# Reshaping a minibinder against an anti-sigma factor antagonist

The starting design was a 63-residue minibinder that laid its β-sheet across a mostly helical surface of the target, an anti-sigma factor antagonist from Actinomycetes.

Target sequence, possibly one domain of the protein: MISMLDPRHVGPHTVVEVAGEIDVTSAPALRDALLGLLNRGAESLVVDLRAVTVIDSTGAGSLLRVFHRQSLLGGAVHFVADQPAVLNVFHVMQLTGRLHVTPSVSAVEACCPTLSTSMNLGQRRLATS

Starting binder sequence: SPYEVFIFTPDSFELVEADTLREARRVARRAVKEYGKNAIALVFLAADYDNGRLTFEGLYKLN

Co-folded model of the target and the binder:
């Protein structure tokens, strides 16, 4: 069982709060919802996992796919997590720094204030052709 | 391709597909050897992707 609150905006970020368990039964729906936000133009997506109690390998892999899609689109994705069980999954997979995992939404600004510095996004800024 | 290899280097993030676990492991090991100690590769089996299952097969990095 998983729930996702309606997206909200905090500065340049689209923030989505997720609750419950991210596993084989819930991860596909979560992935598709997050990909939809990216396709609607969320240039900086923050996925708040602080109410997530369980994440397994299907969950982690699904979040990697979202992260990969946004990297191709030239945007950013951050994950917010503070529960030990969730943090441990990111740690074991060596993803904490690579997926920009921070303990709070406000820490996201400190970690990666980077939309203005994304020189590798020139293709997006030159046109959508 | 039922295997997906996520490769993080200092400068890039890539996804490479492979038809077999052996090839996925080869891709992962080659990438980390080529890009050094700050690179990692994560191998997933995505054969049941339409049912949403991703099986974590391994993490690869230089020792």

Every structure here was predicted, and every outcome reflects a computed assessment of the interface rather than a measurement.

On the binder's first strand, Glu4 formed a salt bridge with target Arg65, while Phe6 and Phe8 gathered around target Leu64. On the second, Phe13 and Leu15 met target His68. The third set Leu42 against target Met93 and Leu95, and Phe44 against target Gly61 and Leu64. The fourth hydrogen-bonded through the backbone of Leu54 to target Ser57 and Thr58, with Phe56 and Leu59 reaching target Met93 and Gln94, respectively.

Each design was made from, and compared with, the best one so far, called the incumbent.

## 1. Alanine 46 to leucine and tyrosine 49 to proline

Binder Ala46, on the third strand, only grazed target Arg65, while Tyr49, in the following loop, rested against it. The calculation favored replacing them with leucine and proline, and this design became the incumbent.

Neither new residue kept a steady hold on the target. Elsewhere, binder Phe8 gained contact with target Leu99, binder Asn51 with target Val24, and binder Lys61 with target Gln94. Proline restricts the backbone and may have helped the loop settle, but the effects of the two substitutions could not be separated.

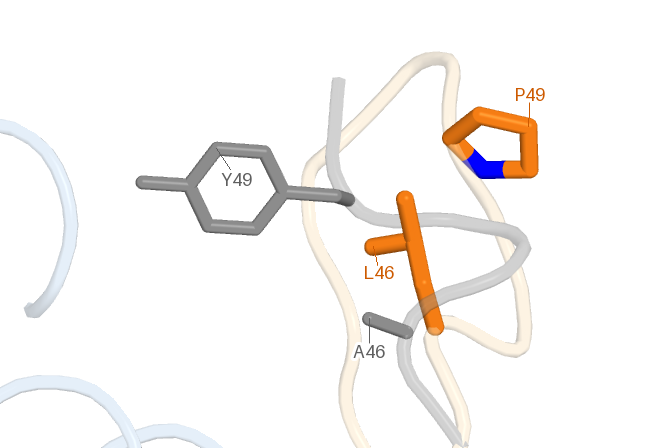
Alanine 46 to leucine and tyrosine 49 to proline, with old side chains in gray overlaid on the new pose and new ones in orange; target residues, otherwise blue, are too distant to appear. The close-ups each come from a single predicted structure, whose polar contacts are dashed; the text counts only contacts that most of the models share.

## 2. Phenylalanine 13 to tyrosine

Binder Phe13, on the second strand, lay against target Phe67 and His68. Tyrosine, which adds a hydroxyl to the ring, was strongly disfavored by the calculation.

Tyr13 kept those neighbors, reached target Ser71 and hydrogen-bonded to His68. However, binder Phe6 parted from target Arg65, and binder Phe8 from target Leu99. Accommodating the longer side chain may have cost more in packing than the hydrogen bond returned.

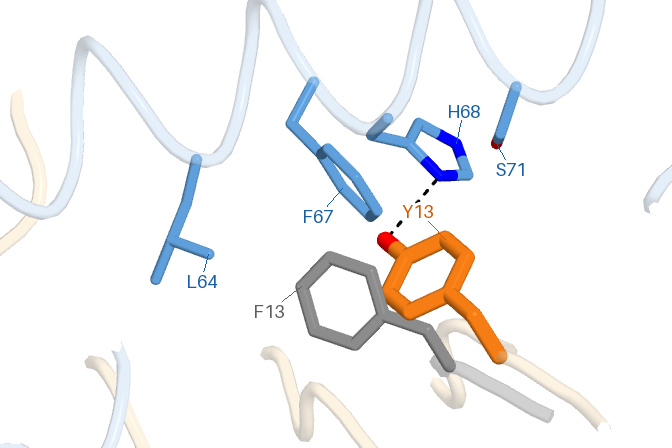
Phenylalanine 13 to tyrosine, beside target Leu64, Phe67, His68 and Ser71.

## 3. Phenylalanine 13 to leucine and asparagine 38 to aspartate

Leucine replaced the binder ring that touched target Phe67 and His68, and aspartate replaced loop residue Asn38, whose backbone hydrogen-bonded to target Arg98. The pair was disfavored.

Both positions retained their contacts, but the binder shifted, and its Phe8 lost target Phe67 and Leu99. That loss may explain the result, although either substitution could have caused it. The new negative charge formed no salt bridge with Arg98.

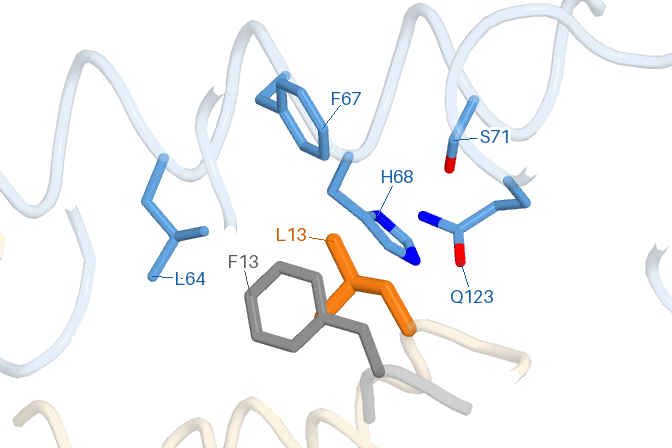
Phenylalanine 13 to leucine, with target Leu64, Phe67, His68 and Ser71.

## 4. Phenylalanine 13 to leucine and lysine 61 to methionine

The same leucine, facing target Phe67 and His68, was combined with methionine in place of binder Lys61, a loop residue touching target Gln94. The calculation disfavored this design.

Leu13 and Met61 preserved the local contacts, yet binder Phe8 again came away from target Phe67 and Leu99. The repetition cast suspicion on the shared leucine without isolating it.

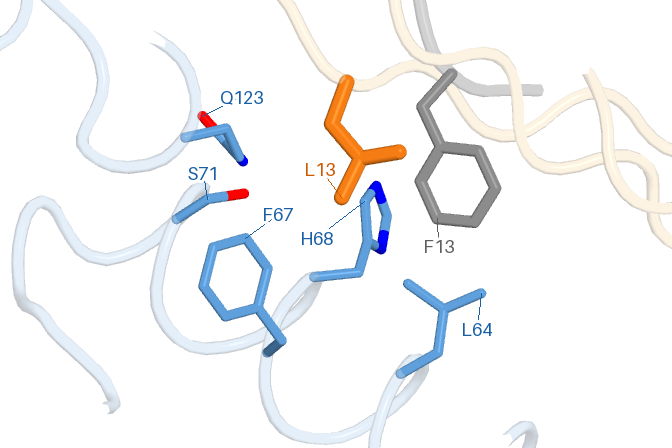
Phenylalanine 13 to leucine, near target Phe67, His68, Ser71 and Gln123.

## 5. Arginine 53 to lysine

Binder Arg53, on the fourth strand, leaned on Val24 in a target loop. Lysine was neither favored nor disfavored to any clear degree, so the incumbent kept arginine.

Lys53 made the same contact. Both side chains are long, flexible and positively charged, which probably made them interchangeable here.

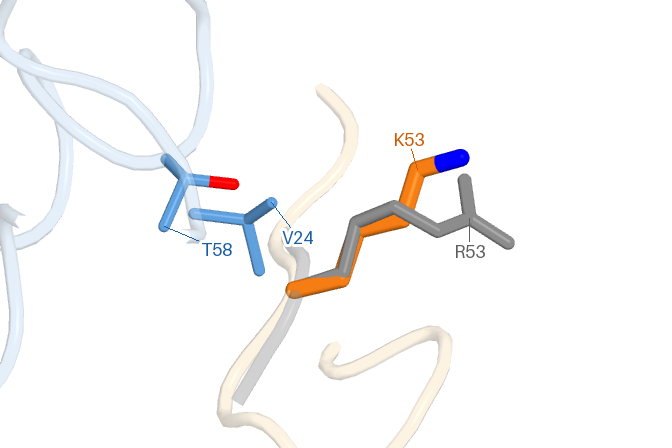
Arginine 53 to lysine, next to target Val24 and Thr58.

## 6. Phenylalanine 13 to leucine and leucine 54 to tyrosine

Binder Phe13 touched target Phe67 and His68, while binder Leu54 lay over target Thr58, Gly61 and Arg65, its backbone bonded to Thr58. With leucine at 13 and tyrosine at 54, the design was disfavored.

Tyr54 added a backbone hydrogen bond to target Ser57 and traded packing against Arg65 for a hydrogen bond. Binder Phe8 lost target Phe67, as in the other Leu13 designs, so the tyrosine's own effect remained uncertain.

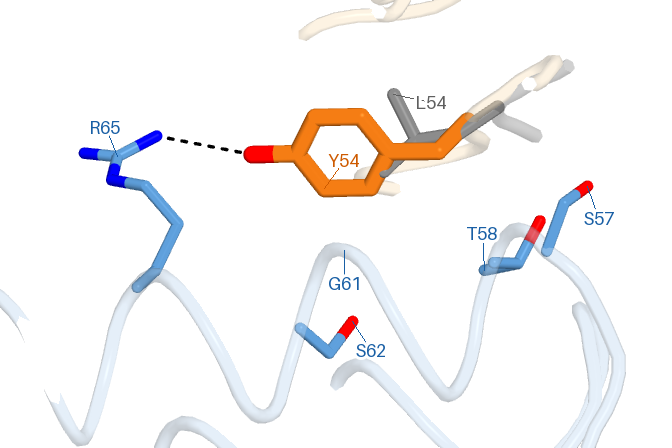
Leucine 54 to tyrosine, among target Ser57, Thr58, Gly61 and Arg65.

## 7. Leucine 59 to glutamine

On the fourth strand, binder Leu59 rested against target Gln94. The calculation strongly disfavored glutamine in its place.

Gln59 only brushed target Val92, Met93 and Gln94. Leucine had probably covered the nonpolar stem of Gln94, a role poorly suited to an amide that needs water or hydrogen-bond partners.

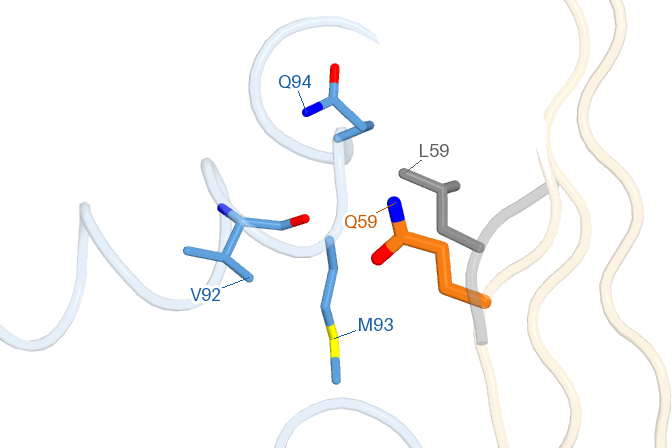
Leucine 59 to glutamine, facing target Val92, Met93 and Gln94.

## 8. Glutamate 4 to asparagine

Binder Glu4, the salt-bridge partner of target Arg65, became the shorter, neutral asparagine. This substitution was disfavored.

Asn4 still hydrogen-bonded to Arg65, but the charge pairing was gone, and binder Phe8 and Leu54 each lost some packing. A neutral hydrogen bond apparently could not replace the attraction between opposite charges.

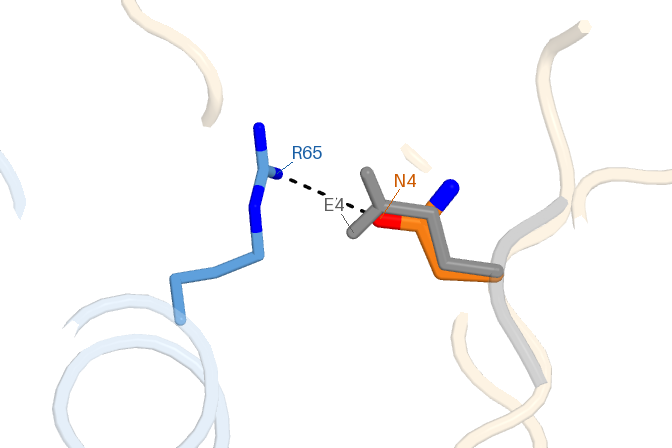
Glutamate 4 to asparagine beside target Arg65, with the old binder overlaid on the new pose.

## 9. Leucine 15 to isoleucine and phenylalanine 44 to leucine

Binder Leu15 touched target His68, and binder Phe44 spanned target Gly61, Leu64 and Met93. Changing them to isoleucine and leucine was heavily disfavored by the calculation.

Ile15 still met His68, whereas Leu44 made only glancing contact with target Ser57 and Gly61. Binder Phe6 also lost target Arg65. Glycine leaves a hollow on a helix surface, and leucine probably filled it less well than a broad ring, though Ile15 may have added to the penalty.

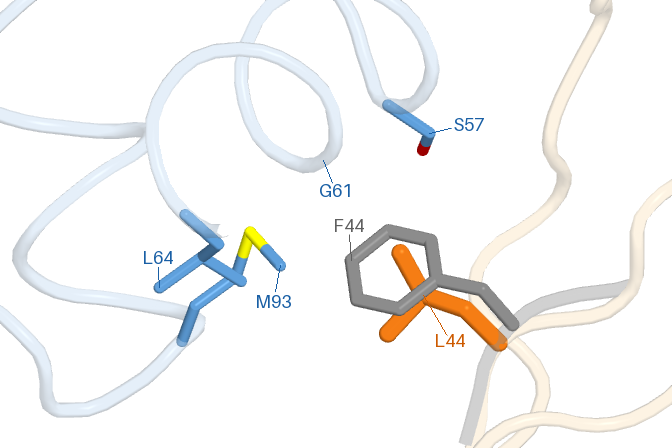
Phenylalanine 44 to leucine, opposite target Ser57, Gly61, Leu64 and Met93.

## 10. Leucine 42 to methionine

In the incumbent, binder Leu42 projected from the third strand onto target Leu95. Methionine, also nonpolar but longer and unbranched, was strongly disfavored.

Met42 reached target Leu64 as well as Leu95, while binder Phe8 lost target Phe67 and Leu99. Because Phe8 also used Leu64 and Leu95, methionine may have crowded it out of its best position.

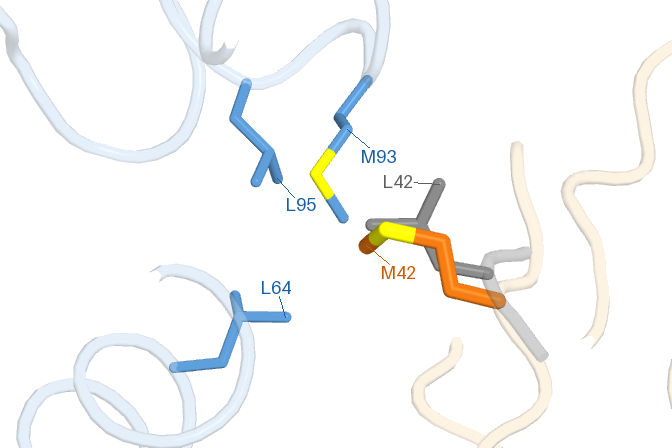
Leucine 42 to methionine, amid target Leu64, Met93 and Leu95.

## 11. Leucine 42 to glutamine

The same binder leucine, seated on target Leu95, was changed to glutamine. The calculation disfavored the design by a wide margin.

The binder could not be placed reliably, so no contacts could be read. A plausible cause was the cost of burying a polar amide against a hydrophobic patch.

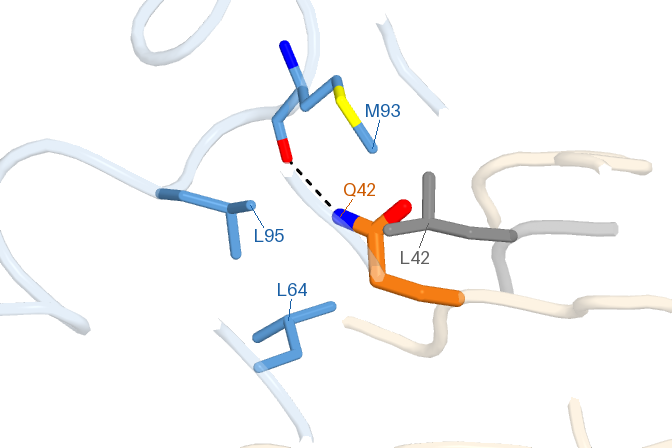
Leucine 42 to glutamine, drawn with target Leu64, Met93 and Leu95.

## 12. Phenylalanine 44 to tyrosine

A hydroxyl was added to binder Phe44, the ring covering target Gly61, Leu64 and Met93. The resulting design was disfavored.

Tyr44 hydrogen-bonded to the target backbone at Ser57 and Gly61 but no longer touched Met93, and binder Leu54 lost its packing against target Thr58. Satisfying the hydroxyl seemed to draw the ring away from a better nonpolar fit.

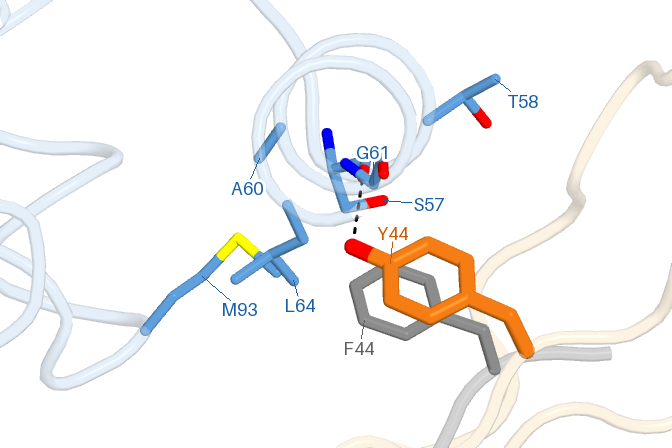
Phenylalanine 44 to tyrosine, with target Ser57, Thr58, Gly61, Leu64 and Met93.

## 13. Phenylalanine 13 to valine

Binder Phe13, against target Phe67 and His68, became the smaller, β-branched valine. This design was favored by the calculation and became the incumbent, carrying Val13 forward with Leu46 and Pro49.

Val13 touched the same residues, so the contacts did not explain the gain. Valine suits β-strands, and its compact shape may have fitted without disturbing binder Phe8, which had lost packing in the Tyr13 and Leu13 designs.

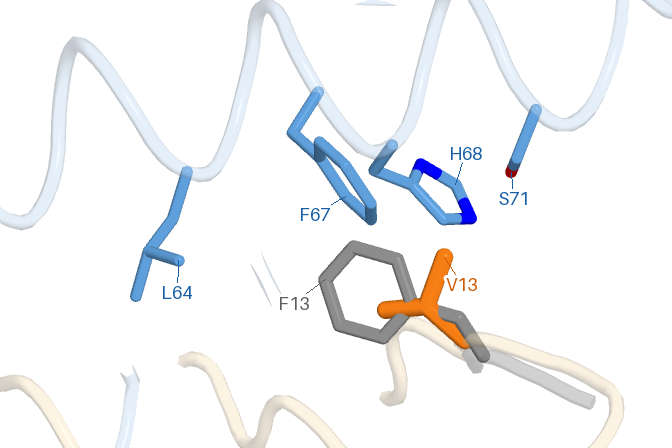
Phenylalanine 13 to valine, beside target Leu64, Phe67, His68 and Ser71.

## 14. Arginine 53 to tyrosine and leucine 54 to tyrosine

Binder Arg53 touched target Val24, and its neighbor Leu54 covered target Thr58, Gly61 and Arg65. The calculation disfavored placing tyrosine at both positions.

Tyr53 stayed on Val24, although binder Asn51 left it. Tyr54 again bonded through its backbone to target Ser57 and exchanged packing against Arg65 for a hydrogen bond. Either that exchange or the loss of charge at 53 could have been responsible.

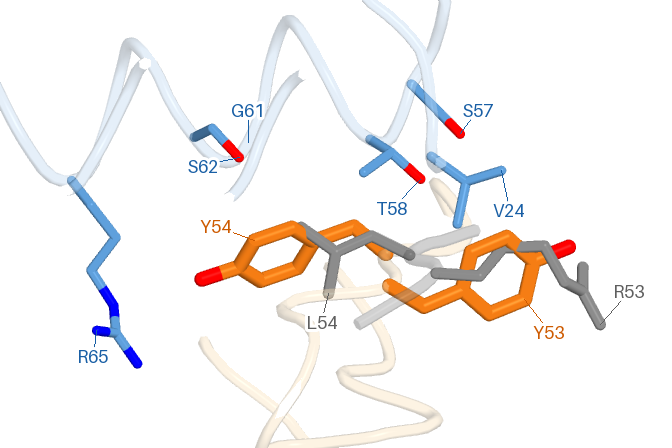
Arginine 53 and leucine 54 to tyrosine, near target Val24, Ser57, Thr58, Gly61 and Arg65.

## 15. Alanine 39 to asparagine and phenylalanine 44 to alanine

Binder Ala39, a loop residue that skimmed target Arg98, became asparagine, and Phe44, over target Gly61, Leu64 and Met93, became alanine. The combination was strongly disfavored.

Asn39 remained at the fringe of Arg98, while Ala44 had no lasting contact with the target. Binder Asn38 lost its backbone bond to Arg98, and binder Ile40 left target Gln94 and Arg98, as binder Ala41 and Val43 came into contact. Removing the ring probably mattered, but Asn39 could also have driven this rearrangement.

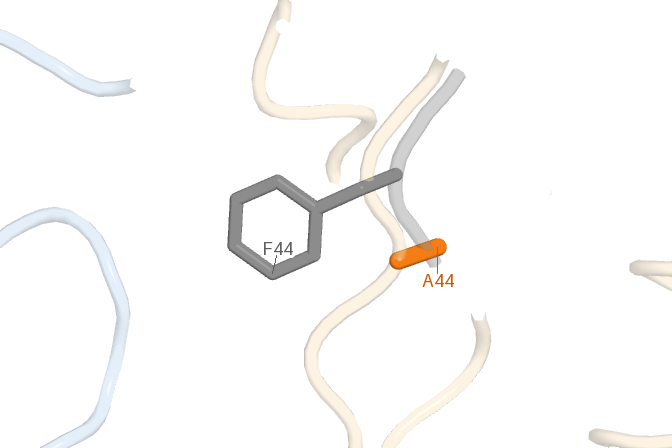
Phenylalanine 44 to alanine, with the old binder overlaid on the new pose and no target residue near enough to draw.

## 16. Phenylalanine 56 to arginine

Binder Phe56, on the fourth strand, lay against target Met93. Arginine at this position was heavily disfavored by the calculation.

Arg56 merely grazed target Val92. Binder Phe44 also lost Met93, which now met binder Leu42, and target Arg98 switched backbone partners from binder Asn38 to Thr9 and Ser12. Aromatic rings pair well with methionine, and introducing a charge probably unsettled the surrounding hydrophobic cluster.

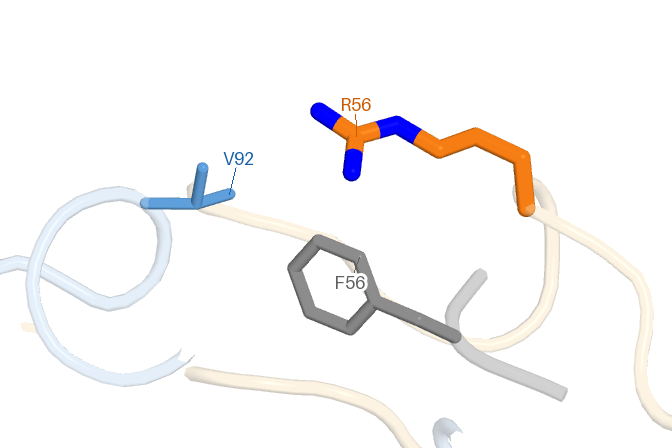
Phenylalanine 56 to arginine near target Val92, with the old binder overlaid on the new pose.

## 17. Arginine 53 to leucine

Leucine replaced binder Arg53, which rested on the nonpolar target Val24. The calculation disfavored the substitution.

Leu53 touched target Pro28 as well as Val24, but binder Asn51 moved off Val24 and binder Leu54 lost packing against target Thr58. Together with the tolerance of lysine, this suggested that length, flexibility or positive charge mattered more here than added hydrophobic contact.

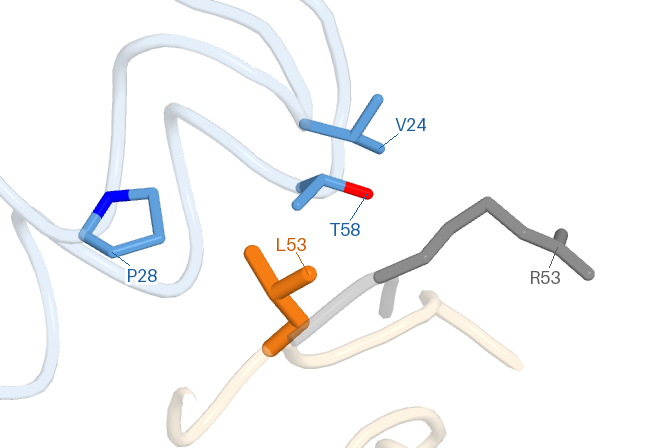
Arginine 53 to leucine, with target Val24, Pro28 and Thr58.

## 18. Phenylalanine 44 to leucine

Binder Phe44, spanning target Gly61, Leu64 and Met93, became leucine with no accompanying substitution. The design was disfavored.

Leu44 scarcely reached target Ser57, Gly61 and Leu64, and a new backbone bond from binder Leu54 to Ser57 evidently did not compensate. This supported a need for the ring's reach. The larger penalty in design 9 may have reflected Ile15 or the different residue then at binder position 13.

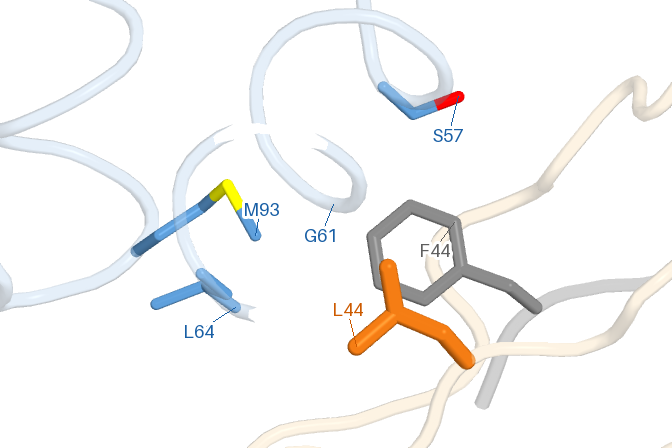
Phenylalanine 44 to leucine, facing target Ser57, Gly61, Leu64 and Met93.

## What this target wants from a binder

Design 13 was the best overall and was strongly favored by the calculation over the start. It carried alanine 46 to leucine, tyrosine 49 to proline and phenylalanine 13 to valine.

Final binder sequence: SPYEVFIFTPDSVELVEADTLREARRVARRAVKEYGKNAIALVFLLADPDNGRLTFEGLYKLN

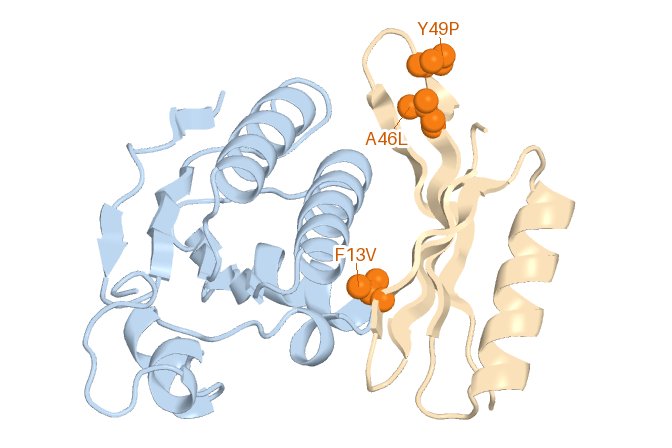
The final complex, with the target in pale blue, the binder in pale orange and the side chains that differ from the start as orange spheres.

The predictions favored a nonpolar sheet face over target Gly61, Leu64, Met93 and Leu95. On the binder, that meant phenylalanine at 44 and 56 and leucine at 42, with Leu59 covering target Gln94. Binder Phe6 and Phe8 were never varied, but Phe8 lost packing in many disfavored designs.

Around this center, the predictions favored glutamate at binder position 4 to pair with target Arg65, compact valine at 13 against target Phe67 and His68, and arginine or lysine at 53. Binder Leu54 was retained, with its backbone bond to target Thr58. Binder Leu46 and Pro49 were favored as a pair despite making no steady target contact.

The predictions argued against shrinking the ring at binder position 44, lengthening the side chain at 42, placing polar or charged groups at 42, 56 or 59, and using tyrosine at 13 or 44. Extra hydrogen bonds did not improve the computed interface when they came at the expense of nonpolar packing.